# Single-residue replacements in a nanobody against a DUF3892 domain-containing protein

## Starting design

The target is a bacterial DUF3892 domain-containing protein; the sequence shown may be one domain of it.

Target sequence: MAVRIICINKSEGYHENPHEAVSYYGWENEMTKERGRTDRVTMVKFMKEGGSAYVTDRFEKKVYCQVKKSSRGTEFLQTTSDGRLTNNLLELLECR

The binder is a nanobody of 119 residues, numbered sequentially along the chain rather than by an antibody scheme.

Starting binder sequence: QVQLVESGGGLVQAGGSLRLSCAASGSLYIIVRMGWYRQAPGKQRELVATINSRGSINYADSVKGRFTISRDNAKNTVYLQMNSLKPEDTAVYYCRHLVLRPSGLASYWGQGTQVTVSS

Predicted starting complex, target first:
Amino acid sequence: MAVRIICINKSEGYHENPHEAVSYYGWENEMTKERGRTDRVTMVKFMKEGGSAYVTDRFEKKVYCQVKKSSRGTEFLQTTSDGRLTNNLLELLECR
Amino acid sequence: QVQLVESGGGLVQAGGSLRLSCAASGSLYIIVRMGWYRQAPGKQRELVATINSRGSINYADSVKGRFTISRDNAKNTVYLQMNSLKPEDTAVYYCRHLVLRPSGLASYWGQGTQVTVSS
């Protein structure tokens, strides 16, 4: 049971780590297509409790997220592919 | 709303087995973790077993090797196979789902099913 991340919202201002700018993750239930938007702190908790989140690339492949922590201690979601960190979340459109 | 319905409880002799089921129905949100808890009269509710959406399982020490948690994702159902039952396992057994809703994380509980193990 996973969510597909479909959009993000970014806070304004300077952020040393661009992932710290994400304030909300917009998601879709992959089975029911119901949608929600959840703040970063709550989404991190969702992941730590065993939740699963991914982004779909243009080839319809799932790129899964992990929880990562910046040097300043802020936790966020970041995609991984083939064991490497990627920035697919940052390329998403703003949630309406 | 998510509604959880437990079944499979009952009276059984020590050494016997029971299989509990917990079926989820209603508006299906993202289920993060499913689990079984139990509460004996006059005692606090305690964790028995959990399984999360990644398949990671955790058991209370008192049930390891005797109880098995499993799930059927197609049916949105979680099971607890209870073998080698002891009188100390007598309790009301509750199903719990931790769920991501649009408004955030929430827990849902079933009404409970009684398990009574006679000596």

In the starting model, all three CDRs meet the target. In CDR1, Ile30 lies against the target's Val3, Asn29 and Phe46, Val32 against Phe46, Glu49 and Gly50, and Arg33 forms a salt bridge with Glu49. In CDR2, Asn52 and Arg54 rest on Gly50, and the side chains of Ser53 and Arg54 hydrogen-bond to the backbones of Gly50 and Gly51 respectively. In CDR3, Leu98 covers part of Glu49, Leu100 sits among Trp27, Met43 and Phe46, Pro102 meets Trp27 and Gly36, and Leu105 lies on Lys45 and Phe46.

Every structure and every verdict below is a structure prediction model's opinion of the interface, not a laboratory measurement. Each candidate carries one replacement and is compared with the best design so far.

## 1. Candidate L98H

This replacement is in CDR3, where the binder's Leu98 rests against the target's Glu49. Histidine exchanges an aliphatic side chain for a polar aromatic ring.

Change: L98H. Predicted effect on the binder's hold on the target: much looser. The starting design remains the best so far.

The model finds no dependable placement for this candidate, so no new contacts can be read. One possible reason is that a polar ring is a poor substitute for leucine's greasy surface here.

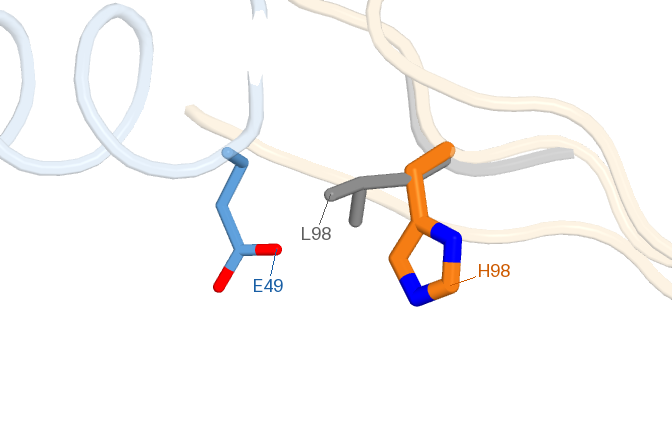
Close-up of L98H laid onto the earlier design's pose, with the old side chain gray, the new one orange and the target's Glu49 blue. These views use one predicted model apiece and draw its polar contacts as dashes; the description keeps to bonds found in a majority of the models.

## 2. Candidate V32M

Val32, in CDR1, touches Phe46, Glu49 and Gly50 of the target. Methionine keeps the position hydrophobic but is longer and more flexible.

Due to V32M, the predicted interaction is undermined, and the best design so far is unchanged.

Met32 reaches Lys45 as well as Phe46 and Glu49, but leaves Gly50. Elsewhere, the side-chain hydrogen bonds from the binder's Ser53 and Arg54 to the backbones of Gly50 and Gly51 disappear, as does Pro102's contact with Gly36. The larger side chain probably fits less easily than valine without disturbing its surroundings.

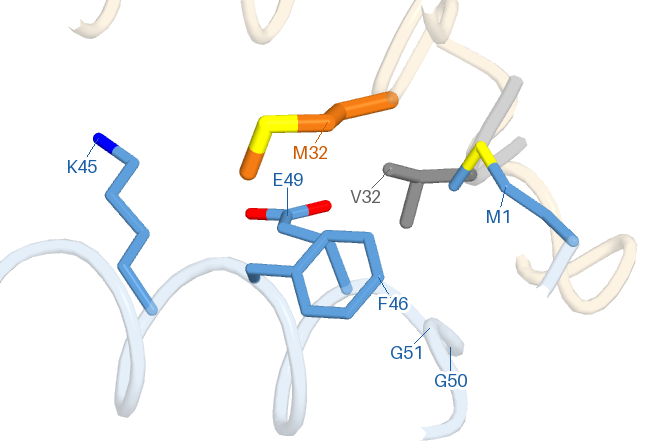
Close-up of V32M with the target's Met1, Lys45, Phe46, Glu49, Gly50 and Gly51.

## 3. Candidate L28I

Leu28, near the start of CDR1, only grazes the target's Glu34. Isoleucine has the same atoms in a different branching pattern.

Introducing L28I into the binder is predicted to keep its affinity for the target about the same. The replacement is not carried forward.

Ile28 makes fuller contact with Glu34 and adds Thr32, yet the prediction hardly moves. The likely reason is that the two side chains are nearly equal in size and hydrophobicity, at the margin of the interface.

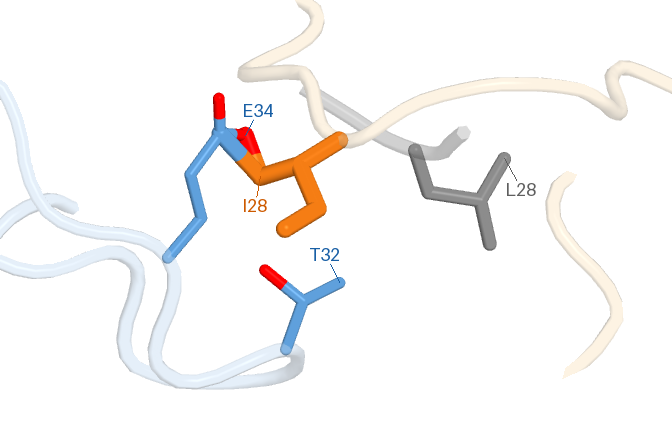
Close-up of L28I with the target's Thr32 and Glu34.

## 4. Candidate S56T

Ser56 belongs to CDR2 but makes no lasting contact with the target. Threonine retains the hydroxyl and adds one methyl group.

Change: S56T. Predicted effect on the binder's hold on the target: neither clearly tighter nor looser. The best design so far stays in place.

Thr56 finds no lasting partner either. A small change at a position away from the target would be expected to matter little.

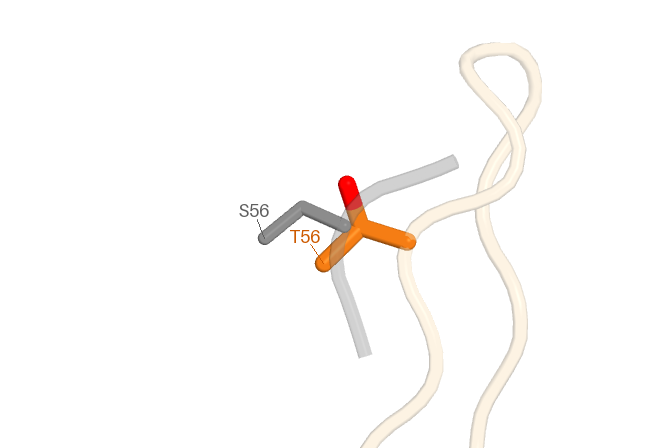
Close-up of S56T, where no target residue is close enough to be drawn.

## 5. Candidate L105A

Leu105, late in CDR3, lies on the target's Lys45 and Phe46. Alanine cuts the side chain back to a single methyl group.

Due to L105A, the predicted interaction is severely undermined, and the candidate is set aside.

No trustworthy pose emerges, so alanine's contacts cannot be described. The loss of hydrophobic bulk beside Phe46 is a plausible cause.

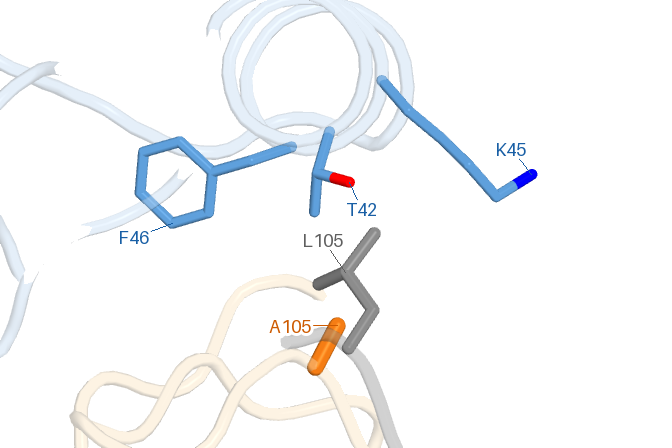
Close-up of L105A laid onto the earlier design's pose, with the target's Thr42, Lys45 and Phe46.

## 6. Candidate R54N

Arg54, in CDR2, rests on the target's Gly50, and its side chain hydrogen-bonds to the backbone of Gly51. Asparagine is shorter and uncharged, though still polar.

Introducing R54N into the binder is predicted to lower its affinity for the target. Arg54 is retained in the best design so far.

Asn54 still rests on Gly50 and gains a backbone-to-backbone hydrogen bond with it, but the link to Gly51 is gone. Ile30 also picks up Trp27. These gains do not offset the change in the prediction, perhaps because asparagine lacks arginine's reach.

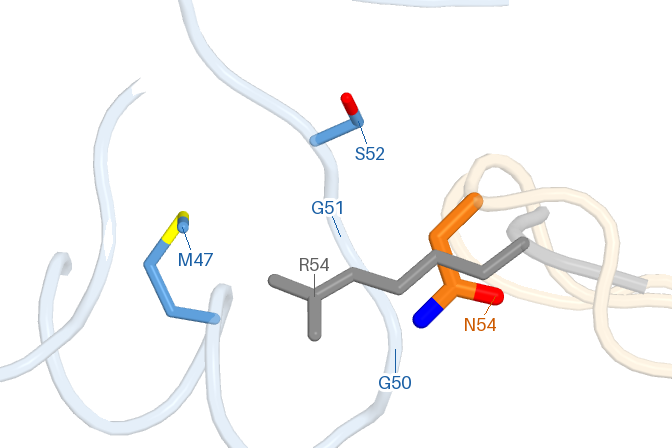
Close-up of R54N with the target's Met47, Gly50, Gly51 and Ser52.

## 7. Candidate L105F

This candidate returns to Leu105 and its contacts with the target's Lys45 and Phe46. Phenylalanine stays hydrophobic but brings a larger, flat aromatic ring.

Change: L105F. Predicted effect on the binder's hold on the target: much looser. Leucine stays at position 105.

Again the model offers no reliable pose. With alanine also far worse here, the two results suggest that size matters in both directions and that leucine fills this spot more suitably than a much smaller or a bulkier side chain.

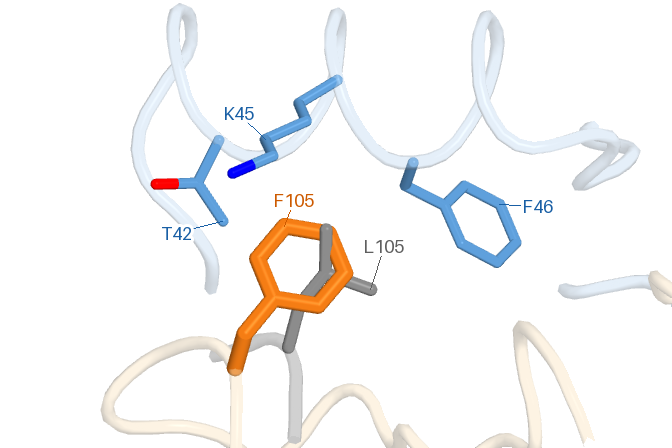
Close-up of L105F with the target's Thr42, Lys45 and Phe46.

## 8. Candidate N52G

Asn52, in CDR2, rests on the target's Gly50. Glycine removes its side chain altogether.

Due to N52G, the predicted interaction is reinforced. This candidate becomes the best design so far, and Gly52 is carried forward.

Gly52 merely brushes Glu49. Arg54 loses its packing against Gly50, while Pro102 exchanges Gly36 for Glu34. The contact list is, if anything, thinner, so it does not explain the improvement; relief from an ill-suited polar side chain is only a possibility.

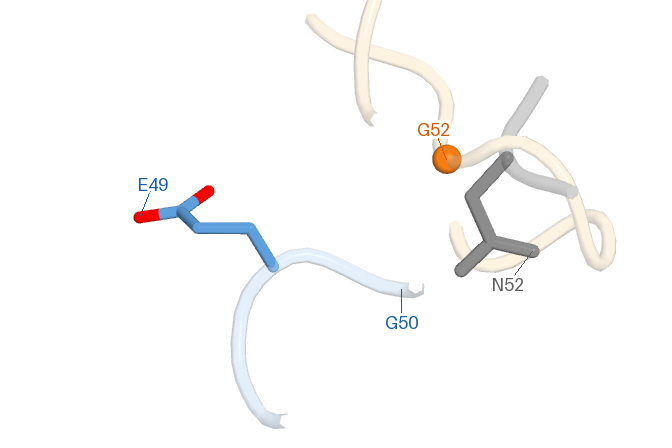
Close-up of N52G with the target's Glu49 and Gly50.

## 9. Candidate L100N

In the best design so far, CDR3 residue Leu100 lies between the target's Trp27 and Phe46. Asparagine replaces its hydrophobic side chain with a polar amide.

Introducing L100N into the binder is predicted to lower its affinity for the target. Leu100 therefore stays.

The binder adopts a different pose. Asn100's side chain hydrogen-bonds to the backbones of Phe46 and Glu49 and rests on both residues, but no longer meets Trp27. A polar group is probably a poor exchange for leucine beside these aromatic residues, even with new hydrogen bonds.

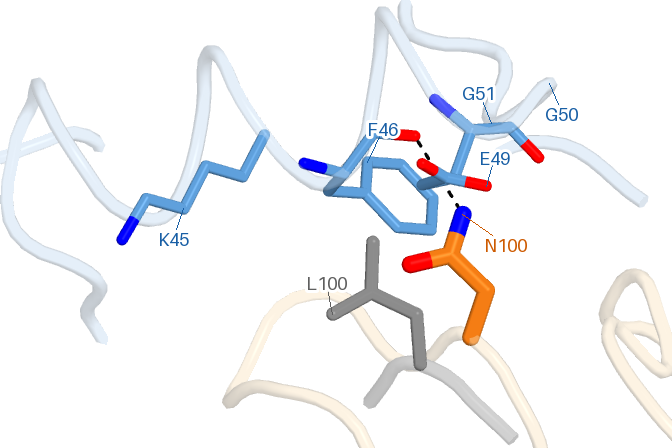
Close-up of L100N, the old binder laid onto the new pose, with the target's Lys45, Phe46, Glu49, Gly50 and Gly51.

## 10. Candidate G104L

Gly104, in CDR3, has no lasting contact with the target. Leucine adds a sizeable hydrophobic side chain beside Leu105.

Change: G104L. Predicted effect on the binder's hold on the target: looser. The best design so far keeps Gly104.

Leu104 does little more than graze Thr42. Pro102's backbone gains hydrogen bonds to the backbone of Arg37 and to Thr38, but its packing against Glu34 is lost. The added bulk may simply cost more than its slight contact returns.

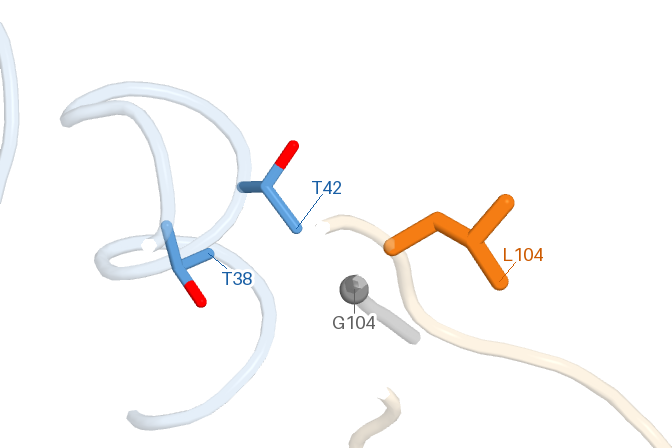
Close-up of G104L with the target's Thr38 and Thr42.

## 11. Candidate L100Y

Leu100, still set against the target's Trp27 and Phe46, is replaced here by tyrosine, which is larger, aromatic and tipped with a hydroxyl group.

Due to L100Y, the predicted interaction is severely undermined, and leucine remains.

No dependable pose is available to show where the ring would go. Its size, its hydroxyl group or both may be unsuited to a place that leucine fills.

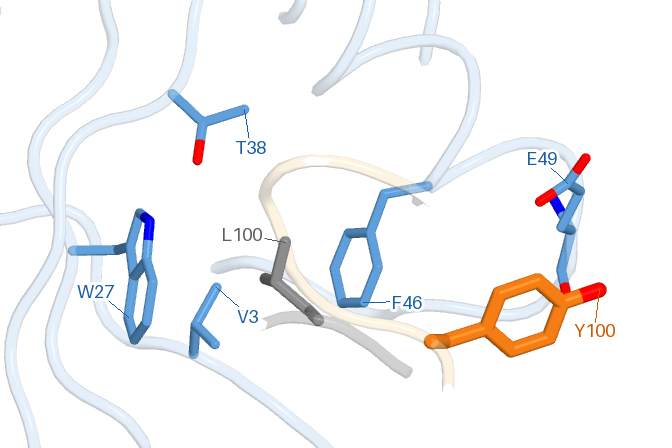
Close-up of L100Y with the target's Val3, Trp27, Thr38, Phe46 and Glu49.

## 12. Candidate I30F

Ile30, in CDR1, touches the target's Val3, Asn29 and Phe46. Phenylalanine keeps the hydrophobic character and adds a broader aromatic surface.

Introducing I30F into the binder is predicted to raise its affinity for the target. The candidate becomes the best design so far, carrying Phe30 together with Gly52.

Phe30 keeps all three contacts and adds Met1 and Ala2. Nearby, Tyr29 meets Trp27, Leu100 regains Met43, and Pro102 moves from Glu34 back to Gly36; Val32 loses Gly50. The wider hydrophobic surface is the likely benefit.

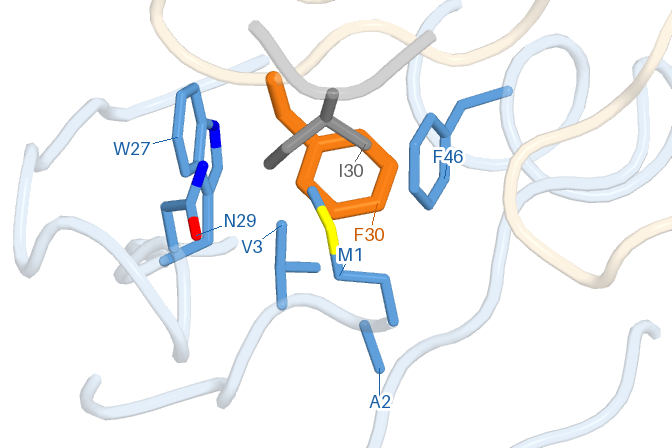
Close-up of I30F with the target's Met1, Ala2, Val3, Trp27, Asn29 and Phe46.

## 13. Candidate S53A

In the best design so far, Ser53 of CDR2 makes only light contact with the target's Met1, Gly50 and Gly51. Alanine removes its hydroxyl group.

Change: S53A. Predicted effect on the binder's hold on the target: about the same. Ser53 is kept.

Ala53 still lightly touches Met1 and Gly50 but not Gly51. With so little contact at stake, the hydroxyl appears to contribute little in this version of the binder.

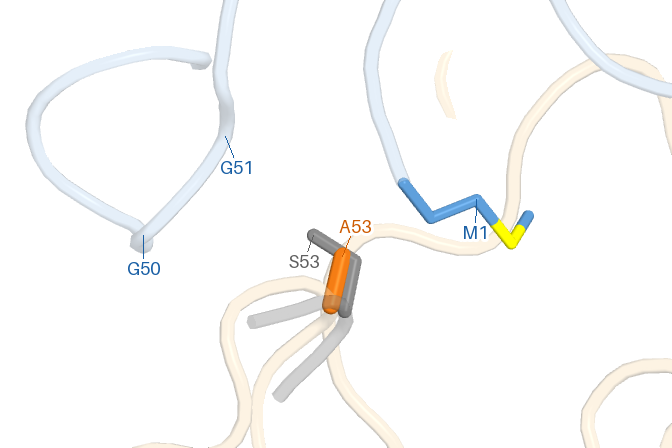
Close-up of S53A with the target's Met1, Gly50 and Gly51.

## 14. Candidate G52D

Gly52, introduced earlier in CDR2, has no lasting contact with the target. Aspartate restores a side chain, this time a negatively charged one.

Due to G52D, the predicted interaction is strongly reinforced. This is the new best design so far, with Asp52 carried forward beside Phe30.

Asp52 rests on Gly50, and Val32 does so again. Ser53 gains a backbone-to-backbone hydrogen bond with Met1, and Arg54's side chain gains one to the backbone of Met47. These contacts fit the improvement, but simple charge attraction to the target does not explain it: the nearby Glu49 is also acidic.

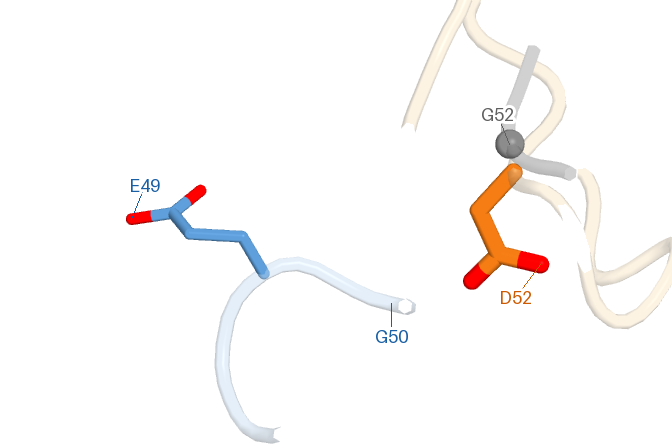
Close-up of G52D with the target's Glu49 and Gly50.

## 15. Candidate L100M

Leu100 now touches the target's Trp27, Met43 and Phe46. Methionine is also hydrophobic, but longer and more flexible.

Introducing L100M into the binder is predicted to lower its affinity for the target. Leu100 is retained once more.

Met100 keeps all three contacts and adds Thr38, while Phe30 gains Trp27. Against this, the hydrogen bond from Pro102's backbone to Thr38 is lost. Extra contacts alone evidently do not secure a better prediction; leucine's more compact shape may suit the site.

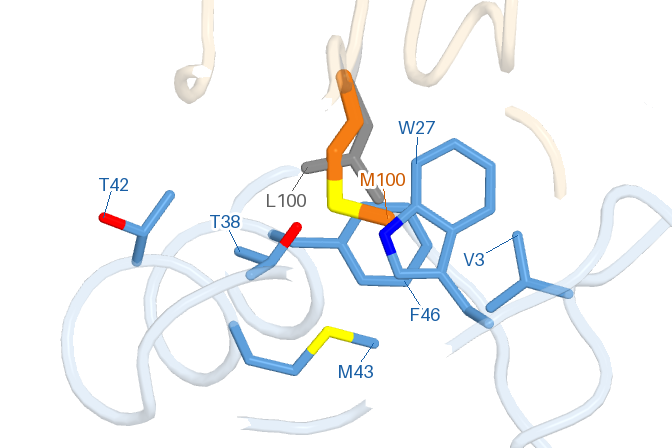
Close-up of L100M with the target's Val3, Trp27, Thr38, Thr42, Met43 and Phe46.

## 16. Candidate D52R

Asp52 rests on the target's Gly50. Arginine reverses the charge and is considerably longer.

Change: D52R. Predicted effect on the binder's hold on the target: much looser. Asp52 stays in the best design so far.

Arg52 still rests on Gly50, but Leu100 loses Met43 and Pro102's backbone loses its hydrogen bond to Thr38. Length and charge change together, so either could be responsible.

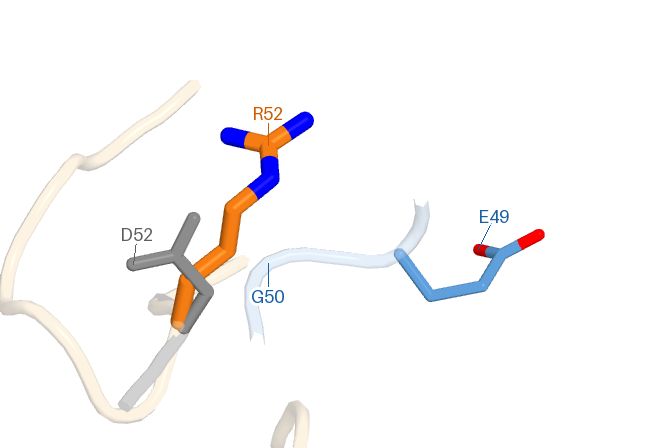
Close-up of D52R with the target's Glu49 and Gly50.

## Final design

The overall best is the candidate from G52D. Relative to the starting design it carries I30F and N52D, and it is predicted to bind far better.

Final binder sequence: QVQLVESGGGLVQAGGSLRLSCAASGSLYFIVRMGWYRQAPGKQRELVATIDSRGSINYADSVKGRFTISRDNAKNTVYLQMNSLKPEDTAVYYCRHLVLRPSGLASYWGQGTQVTVSS

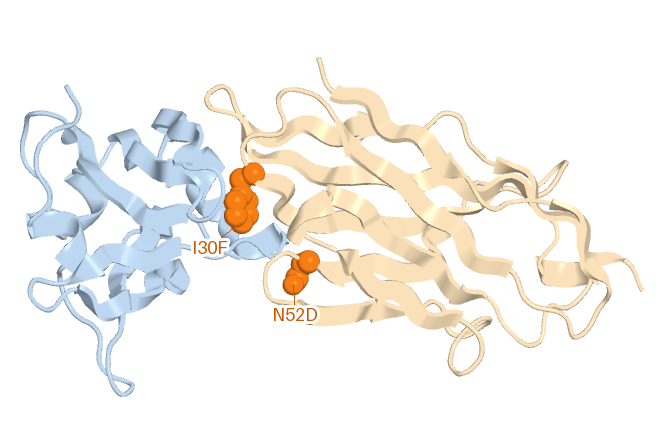
The whole final complex, with the target pale blue, the binder pale orange and the side chains that differ from the start shown as orange spheres.

## What this target wants from a binder

The predictions favor a hydrophobic core facing the target's Trp27, Met43 and Phe46. Leucine is preferred at position 100 over asparagine, methionine and tyrosine, and at position 105 over alanine and phenylalanine. Position 30 rewards a broad aromatic side chain that also covers Met1, Ala2 and Val3. Compact valine is favored over methionine at position 32, and leucine over histidine at position 98.

Around the target's Gly50, position 52 favors aspartate most, glycine over asparagine, and aspartate far above arginine, although the contacts only partly explain this order. Arginine at position 54 is favored over asparagine, consistent with its side-chain hydrogen bonds to the target's backbone. Arg33, paired with Glu49, and Pro102, near Gly36 and Thr38, look useful in the model but are never varied, so their importance is untested.

Positions 28 and 56 tolerate the conservative replacements tried. So does position 53, although alanine is tested there only before Asp52 arrives and Ser53 gains its hydrogen bonds in the final model. The predictions advise against adding bulk at Gly104, placing polar groups in the hydrophobic core, or judging a replacement by its number of contacts alone.